Designing a nanobody against DNA protection during starvation protein

The nanobody covers a mostly helical surface of DNA protection during starvation protein. Two stretches, far apart in the target's sequence, meet here to form a patch of small and aromatic residues alongside several acidic side chains.

Target sequence: METSDMTNTQTTPATAANPDVAAATAQFLTPVVLGLQALAVNGKQAHWNVRGANFIAIHELLDSVVANAQAGADQAAERIVALGLPIDARVGTVAQKTSSAVPAGFTQWDALIRNVISDMDTVIADTQAAIEGLDEFDLTSQDIAIGIKESLEKDRWFLFAHLAE

Starting nanobody: QVQLVETGGGLVQPGGSLRLSCTASGFSIKTKVMTWYRQAPGKQRELVAVITSRRFTTNYTDSVRGRFTISRDNTKNMVYLQMNSLKPEDTAVYYCNVLGGDSWGQGTQVTVSS

Here is the predicted structure of the unmutated complex.
């Protein structure tokens, strides 16, 4: 909020972060936010349309994947905003900048798990790129990305265990 | 004394390509995260691309992703920006810098018009 001109010599900055560091951080985290939002939407699609013998376990597990993706997206997006930058994750933006292996119709559990894991692996790759890029200039944001990757890999394990011999 | 000299700008038609070069002197880029910025008339300077020092991990602002490529040559102390599929909205003065650096060169003008 604007204050009087007399207070400018010791004004409280909007963030503690260097603006250039904030901009670079947002470049790395934005794909993670968009990918997690896409995973939440498409994971819920999978949750509704899964069919097969293991239905209830997979139906409920997919809802956990969605909740965790939403939580991760919120953490990454709020970090960007805390650094003083906006996030554009409107549905049109997400649709334009992401893709999904999850089909539109009823899908057997094993094929659908592979489709969701494929979507998760895309987000994991973007999250790994963020971990590597942030290492040299924003360790706090790196820590957030590490936590997101850990959450995604745990959910991936739970999904993959249905396929494992 | 820290200096950054940008070259390679010019006038180009939409869809064309340019390669910008940045020569750093007075310090080594080897351990620095390097960046390209641009500033269009009446606009604030924006970060276009970043490249890290250890792993050469890159990222870009969304409007240039897939069209621009940042790279570095630590032995020549140079940073590059390959700009393909240029659009009129890419018209700006382009600057390189160390991430968070206070020393700016004169920049190089890129103008994309039909």
């Amino acid at each position: 909020m604007e204050t009087s001109d007399m207070t400018n010599t010791q004004t409280t900055p909007a963030t503690a972060a260097n603006p250039d560091v904030a901009a670079a951080t947002a470049q790395f985290l934005t794909p993670v936010v968009l990918g997690l939002q896409a995973l939440a939407v498409n994971g819920k699609q999978a949750h509704w349309n899964v069919r097969g013998a293991n239905f209830i376990a997979i139906h409920e597990l997919l809802d956990s994947v969605v909740a965790n993706a939403q939580a991760g997206a919120d953490q990454a997006a709020e970090r960007i905003v805390a650094l003083g930058l906006p996030i554009d994750a409107r549905v049109g933006t997400v649709a334009q900048k992401t893709s999904s292996a999850v089909p539109a119709g009823f899908t057997q559990w094993d094929a659908l798990i592979r489709n969701v894991i494929s979507d998760m692996d895309t987000v994991i790759a973007d999250t790994q790129a963020a971990i590597e890029g942030l290492d040299e200039f924003d360790l706090t944001s790196q820590d957030i990305a590490i936590g997101i990757k850990e959450s995604l890999e745990k959910d991936r394990w739970f999904l993959f265990a249905h396929l494992a011999e | 004394q820290v200096q950054l000299v940008e070259t390679g700008g010019g006038l180009v038609q939409p869809g064309g390509s340019l390669r910008l070069s940045c020569t750093a002197s007075g310090f080594s880029i080897k351990t620095k995260v390097m960046t390209w910025y641009r500033q269009a008339p009446g606009k604030q300077r924006e970060l276009v691309a970043v490249i890290t020092s250890r792993r050469f991990t890159t990222n870009y602002t969304d409007s240039v992703r897939g069209r621009f490529t940042i790279s570095r040559d630590n032995t020549k102390n140079m940073v590059y920006l390959q700009m393909n599929s240029l659009k009129p909205e890419d018209t700006a003065v382009y600057y390189c810098n160390v991430l968070g650096g206070d020393s700016w060169g004169q920049g190089t003008q890129v103008t994309v018009s039909s």

Every structure here is computed, and every reported effect comes from a model's assessment of the interface rather than from measurement. Numbering is sequential along each chain and follows no antibody scheme.

At the start, the binder's CDR2 loop reaches from target Q27 and F28 to the target stretch between E132 and E136. Binder V33 in CDR1 and L99 in CDR3 both meet target F137, while the binder's framework touches target D20, A23, A24, Q27 and K97. Each design makes substitutions in the running best binder and is compared with it.

Q: What does V33L/V50F do to binding?

A: It is predicted to impair binding severely. Binder V33 rests against target E136 and F137, and binder V50, in CDR2, against target F28. With both enlarged, the model finds no reliable placement for the nanobody. Crowding is a plausible cause, though either substitution could be responsible. The starting design remains the running best.

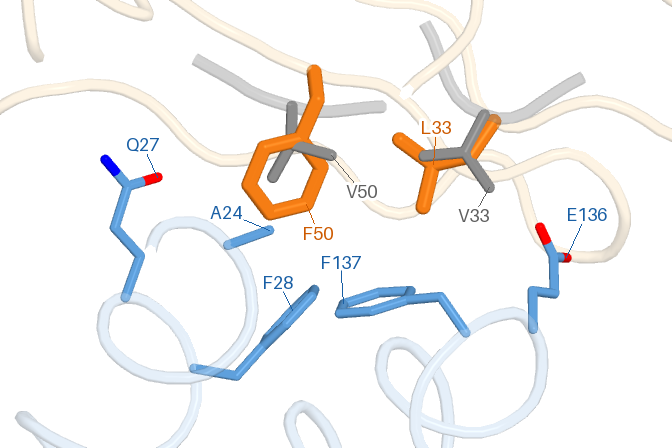
V33L/V50F is shown near target A24, Q27, F28, E136 and F137, with old side chains in gray, new ones in orange and target residues in blue. Each close-up shows one of several predicted models, with close polar atoms joined by dashes; the text goes by what most predictions agree on, which may be fewer bonds.

Q: Does T58G help, hurt or make no difference?

A: It hurts predicted binding badly. Binder T58, in CDR2, only grazes target F28, yet with glycine there the complex becomes uncertain. So small a contact does not explain the loss. Glycine may loosen the backbone that positions binder T57 and N59, both of which lie against target F28. T58 stays.

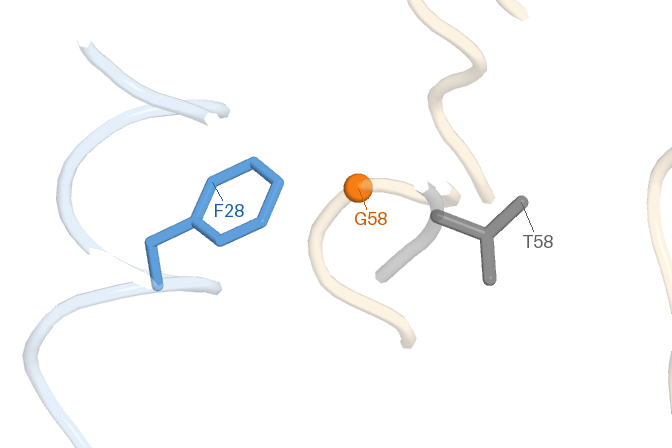
T58G is laid onto the earlier design's pose beside target F28.

Q: What is the expected binding outcome of R54K?

A: Probably improved binding. Binder R54, in CDR2, forms salt bridges with target D135 and E136. Lysine keeps the positive charge, the packing against target E136 and a backbone hydrogen bond to it, but makes neither salt bridge. The contacts therefore do not account for the gain, although they suggest that these bridges are dispensable. This design becomes the running best.

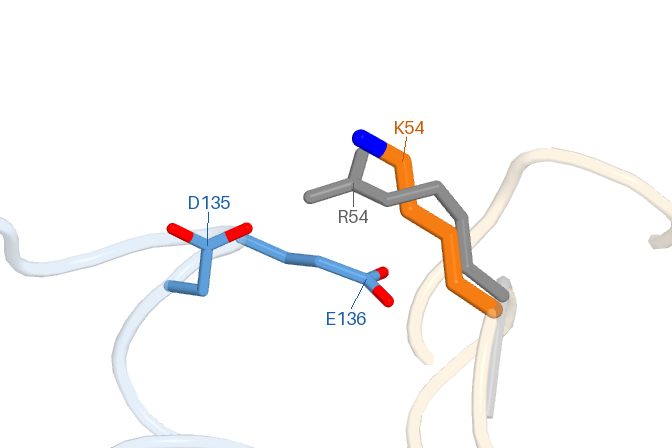
R54K is shown with target D135 and E136.

Q: How does V33I/N59D affect binding?

A: It greatly impairs modelled binding. Binder V33 sits against target E136 and F137, while binder N59, in CDR2, touches target Q27 and F28 and hydrogen bonds to the Q27 backbone. The new design has no dependable pose. Isoleucine adds bulk, and aspartate replaces a hydrogen bond donor with a negative charge facing an acidic target. Either could be the trouble, and neither is kept.

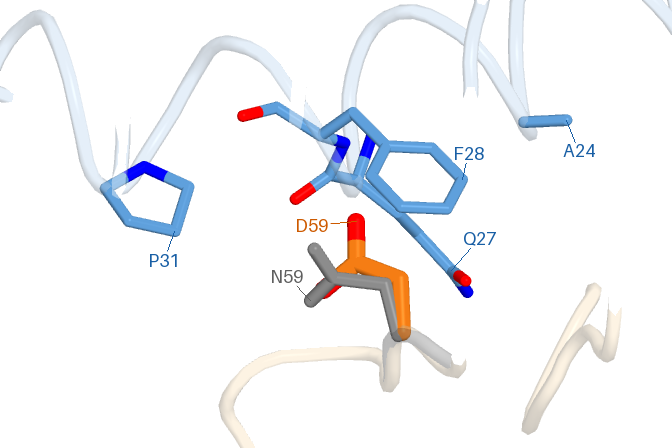
N59D is laid onto the earlier design's pose near target A24, Q27, F28 and P31.

Q: Is L99V helpful, harmful or neutral?

A: Very harmful, by prediction. Binder L99 reaches target D20, A24 and F137, whereas the shorter valine meets target V21 and F137. Elsewhere, binder V48 and Y60 lose backbone hydrogen bonds to target Q27, and binder D62 gains a salt bridge with target K97. These distant changes suggest that leucine's reach helps seat the whole nanobody. The running best keeps L99.

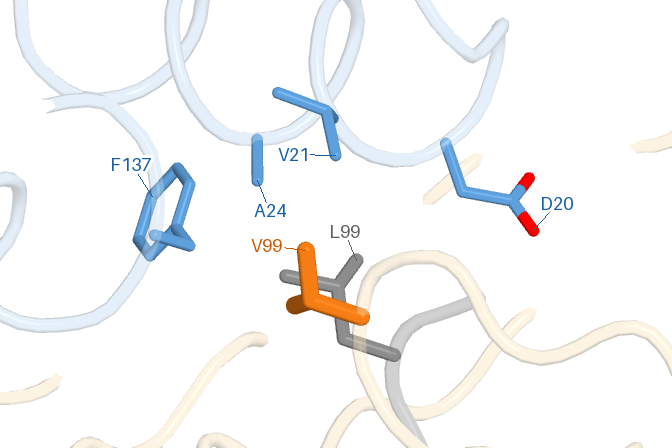
L99V is shown among target D20, V21, A24 and F137.

Q: What binding outcome is expected from T52H/R55Y?

A: Probably much diminished binding. In CDR2, binder T52 lies against target G133 and binder R55 against target E132. With two rings in their place, the model cannot settle on a complex. Glycine allows a close approach that may leave no room for histidine, and tyrosine removes a positive charge beside a glutamate. Both substitutions are dropped.

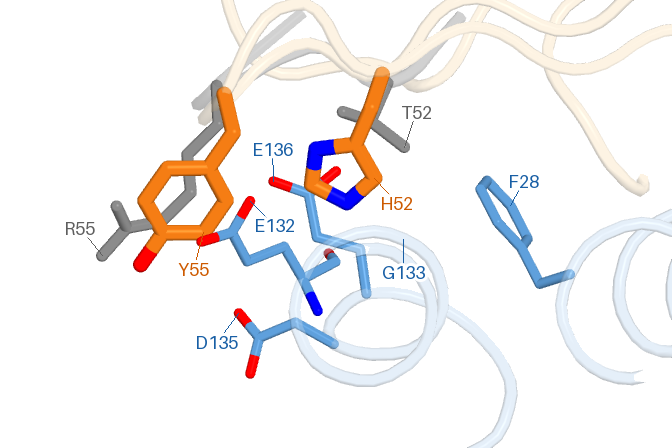
T52H/R55Y is shown with target F28, E132, G133, D135 and E136.

Q: What does T52D/L99K do to binding?

A: It is predicted to weaken binding sharply. The contacts of binder T52 with target G133, and of binder L99 with target D20, A24 and F137, give way to an uncertain pose. Both substitutions put charges at packed positions, where shedding water is probably costly, even with target D20 near the lysine. The running best is unchanged.

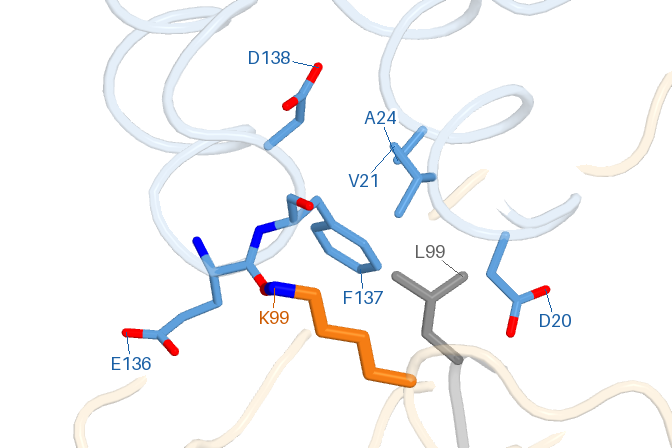
L99K is shown with target D20, V21, A24, E136, F137 and D138.

Q: Does N59Q/L99W help, hurt or make no difference?

A: It hurts computed binding greatly. Binder N59 lies on target Q27 and F28, and binder L99 fits against target D20, A24 and F137. No trustworthy arrangement emerges once both grow. Tryptophan may be too large for the leucine's site, but this pair alone cannot assign the blame. The design is set aside.

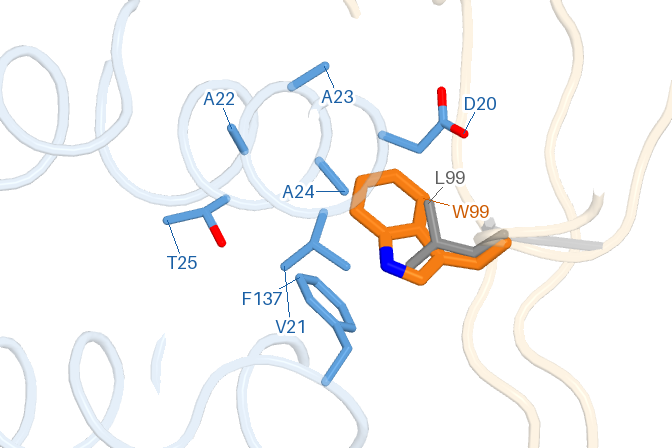
L99W is laid onto the earlier design's pose near target D20, V21, A24 and F137.

Q: What is the expected binding outcome of T57V/G100S?

A: Probably stronger binding. In CDR2, valine replaces the hydroxyl of binder T57 with a methyl group, keeping contact with target F28 and G133 and trading target A129 for E132. In CDR3, binder G100 only brushes target N18 and D20, whereas serine hydrogen bonds to N18. A more nonpolar surface beside the phenylalanine, the new bond, or both could explain the gain. Both substitutions join R54K in the running best.

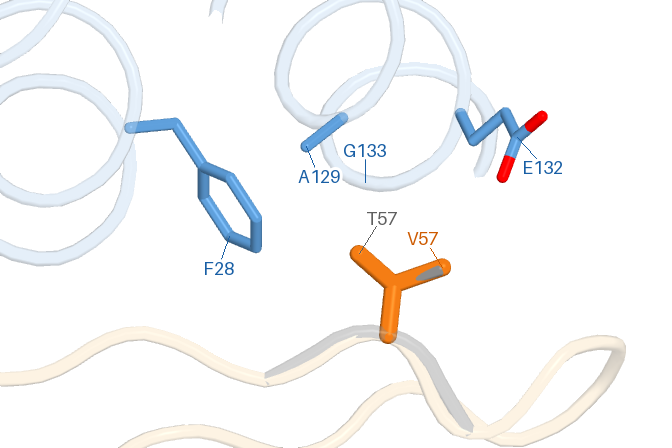
T57V is shown with target F28, A129, E132 and G133.

Q: How does V50R affect binding?

A: It severely impairs predicted binding. Binder V50 makes a compact, nonpolar contact with target F28, and with arginine the nanobody has no convincing position. Together with the earlier design containing V50F, this suggests limited room here, and burying a charge may add to the cost. V50 stays.

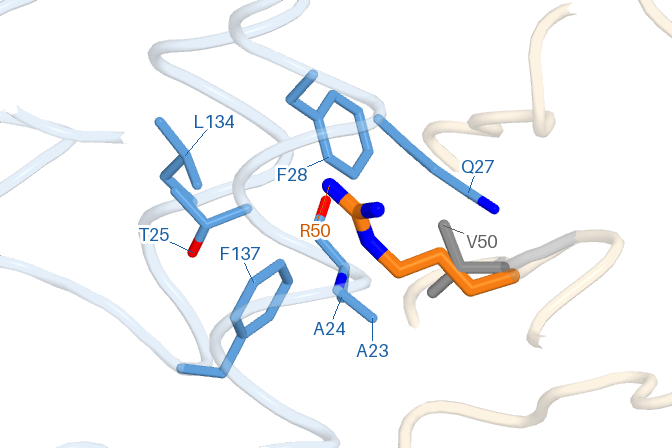
V50R is laid onto the earlier design's pose near target A24, Q27, F28, L134 and F137.

Q: Is S53F/S100F helpful, harmful or neutral?

A: Strongly harmful in the model. Binder S53, in CDR2, hydrogen bonds to target E136, as binder S100 does to target N18. Phenylalanine side chains cannot make these bonds and need far more space, which may be why no clear pose results. The two effects cannot be separated, and the running best keeps both serines.

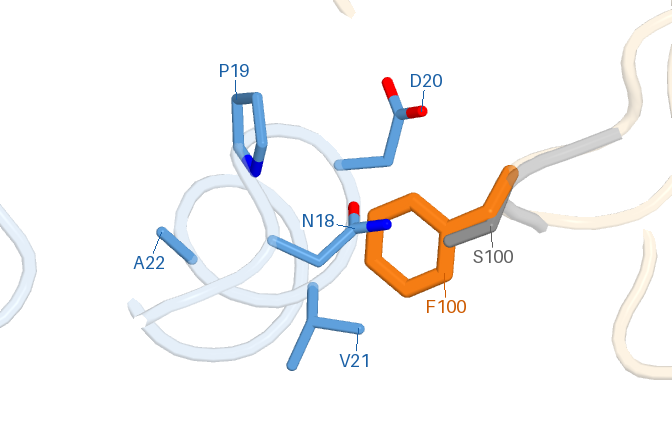
S100F is laid onto the earlier design's pose beside target N18, P19, D20, V21 and A22.

Q: What binding outcome is expected from K54R/R55Y?

A: Probably far weaker binding. Arginine at binder position 54 regains a salt bridge with target D135, but tyrosine at 55 gives up the one R55 makes with target E132 and hardly reaches that residue. Binder L47 and Y60 also lose backbone hydrogen bonds to target Q27, and binder L99 leaves target A24. The disturbance thus seems to spread across the interface. K54 and R55 are retained.

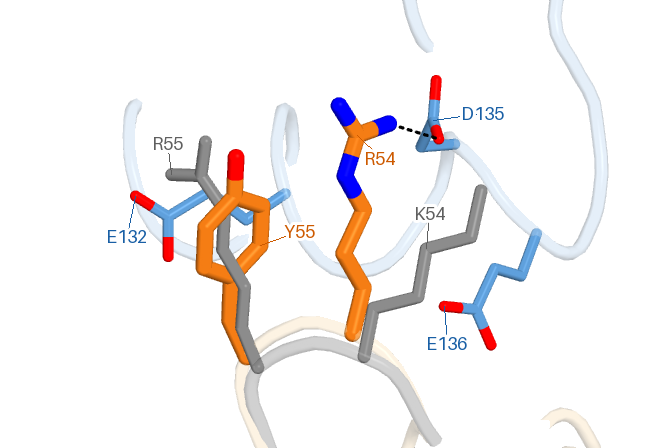
K54R/R55Y is shown with target E132, D135 and E136.

Q: What does K30T/N59Q do to binding?

A: It is predicted to enhance binding. Binder position 30, in CDR1, has no consistent target contact with either side chain. Binder Q59 still lies against target Q27 and F28 but lacks asparagine's hydrogen bond to the Q27 backbone, and binder Y60 loses its backbone bond to target Q27 too. These contacts do not explain the gain, and neither substitution can take sole credit. Glutamine is evidently tolerated here, which points to tryptophan as the likelier problem in N59Q/L99W. This design becomes the running best.

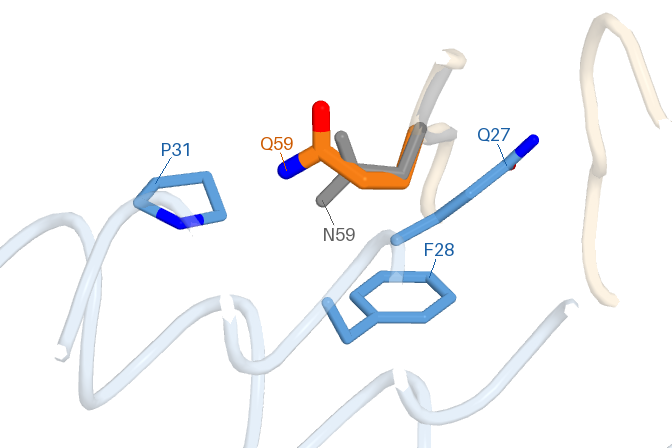
N59Q is shown with target Q27, F28 and P31.

Q: Does Q59N/S100G help, hurt or make no difference?

A: It hurts predicted binding. Both binder positions return to their starting residues. Asparagine recovers its hydrogen bond to the backbone of target Q27, while glycine loses the bond to target N18 and only skims N18 and D20. The serine's bond may be the more valuable, though the pair does not isolate it. Q59 and S100 stay.

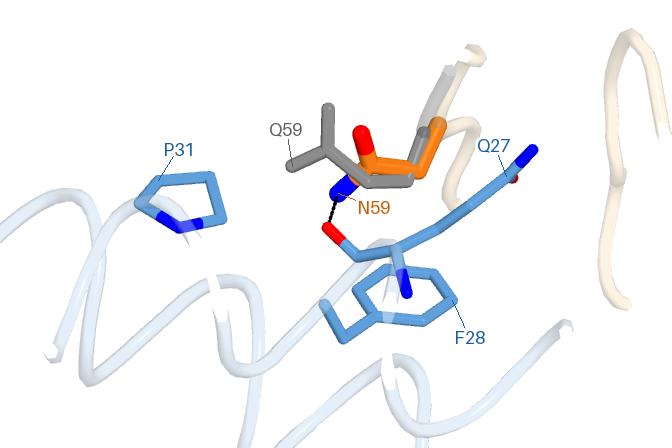
Q59N is shown with target Q27, F28 and P31.

Q: What is the expected binding outcome of R55Y/S100T?

A: Probably diminished binding. Binder Y55 rests on target E132 without arginine's salt bridge. Binder T100 still has a hydroxyl, yet it loses the hydrogen bond to target N18 and makes only glancing contact with target N18, D20 and V21, perhaps because its extra methyl group alters the fit. Either loss could matter, and neither substitution is carried forward.

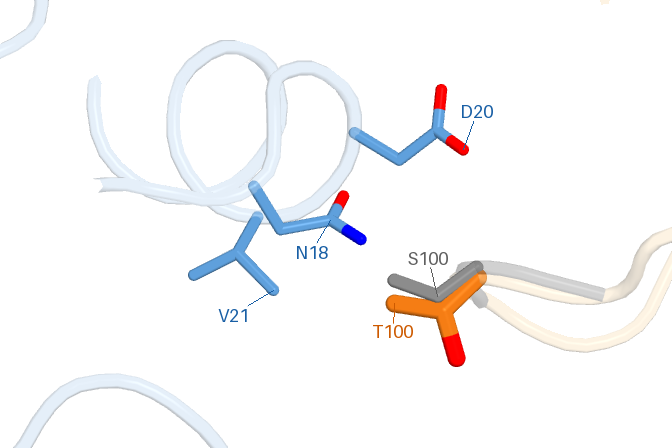
S100T is shown with target N18, D20 and V21.

The best design overall is K30T/R54K/T57V/N59Q/G100S. Its interface is modelled with confidence, and it is predicted to bind far better than the starting nanobody.

Final sequence: QVQLVETGGGLVQPGGSLRLSCTASGFSITTKVMTWYRQAPGKQRELVAVITSKRFVTQYTDSVRGRFTISRDNTKNMVYLQMNSLKPEDTAVYYCNVLSGDSWGQGTQVTVSS

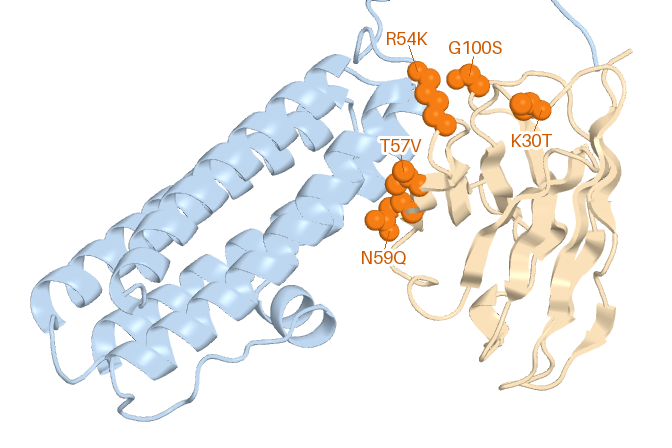
The whole final complex is shown with the target in pale blue, the binder in pale orange and the side chains that differ from the start as orange spheres.

Over target A24, F28, G133 and F137, the predictions favor uncharged binder side chains of modest size: V50, T52, V57 and L99, with V33 nearby against target E136. The most direct evidence is for L99, where even valine fares poorly, and V50, where arginine does. They also favor threonine over glycine at binder position 58, despite its slight contact.

Around this patch, the predictions favor small hydrogen bonding groups and positive charges. Binder S53 and K54 meet target E136, binder R55 pairs with target E132, and binder S100 bonds to target N18. Lysine at 54 is the only gain isolated by a single substitution, since V57 arrives with S100 and Q59 with T30. The binder's framework adds hydrogen bonds from Y37 to target D20 and from L47 and V48 to target Q27, though these positions are untested.

The predicted losses, many from paired substitutions, argue against extra bulk at binder positions 33, 50, 52 and 99, charges at 50, 52, 59 and 99, and aromatic rings at 53, 55 and 100.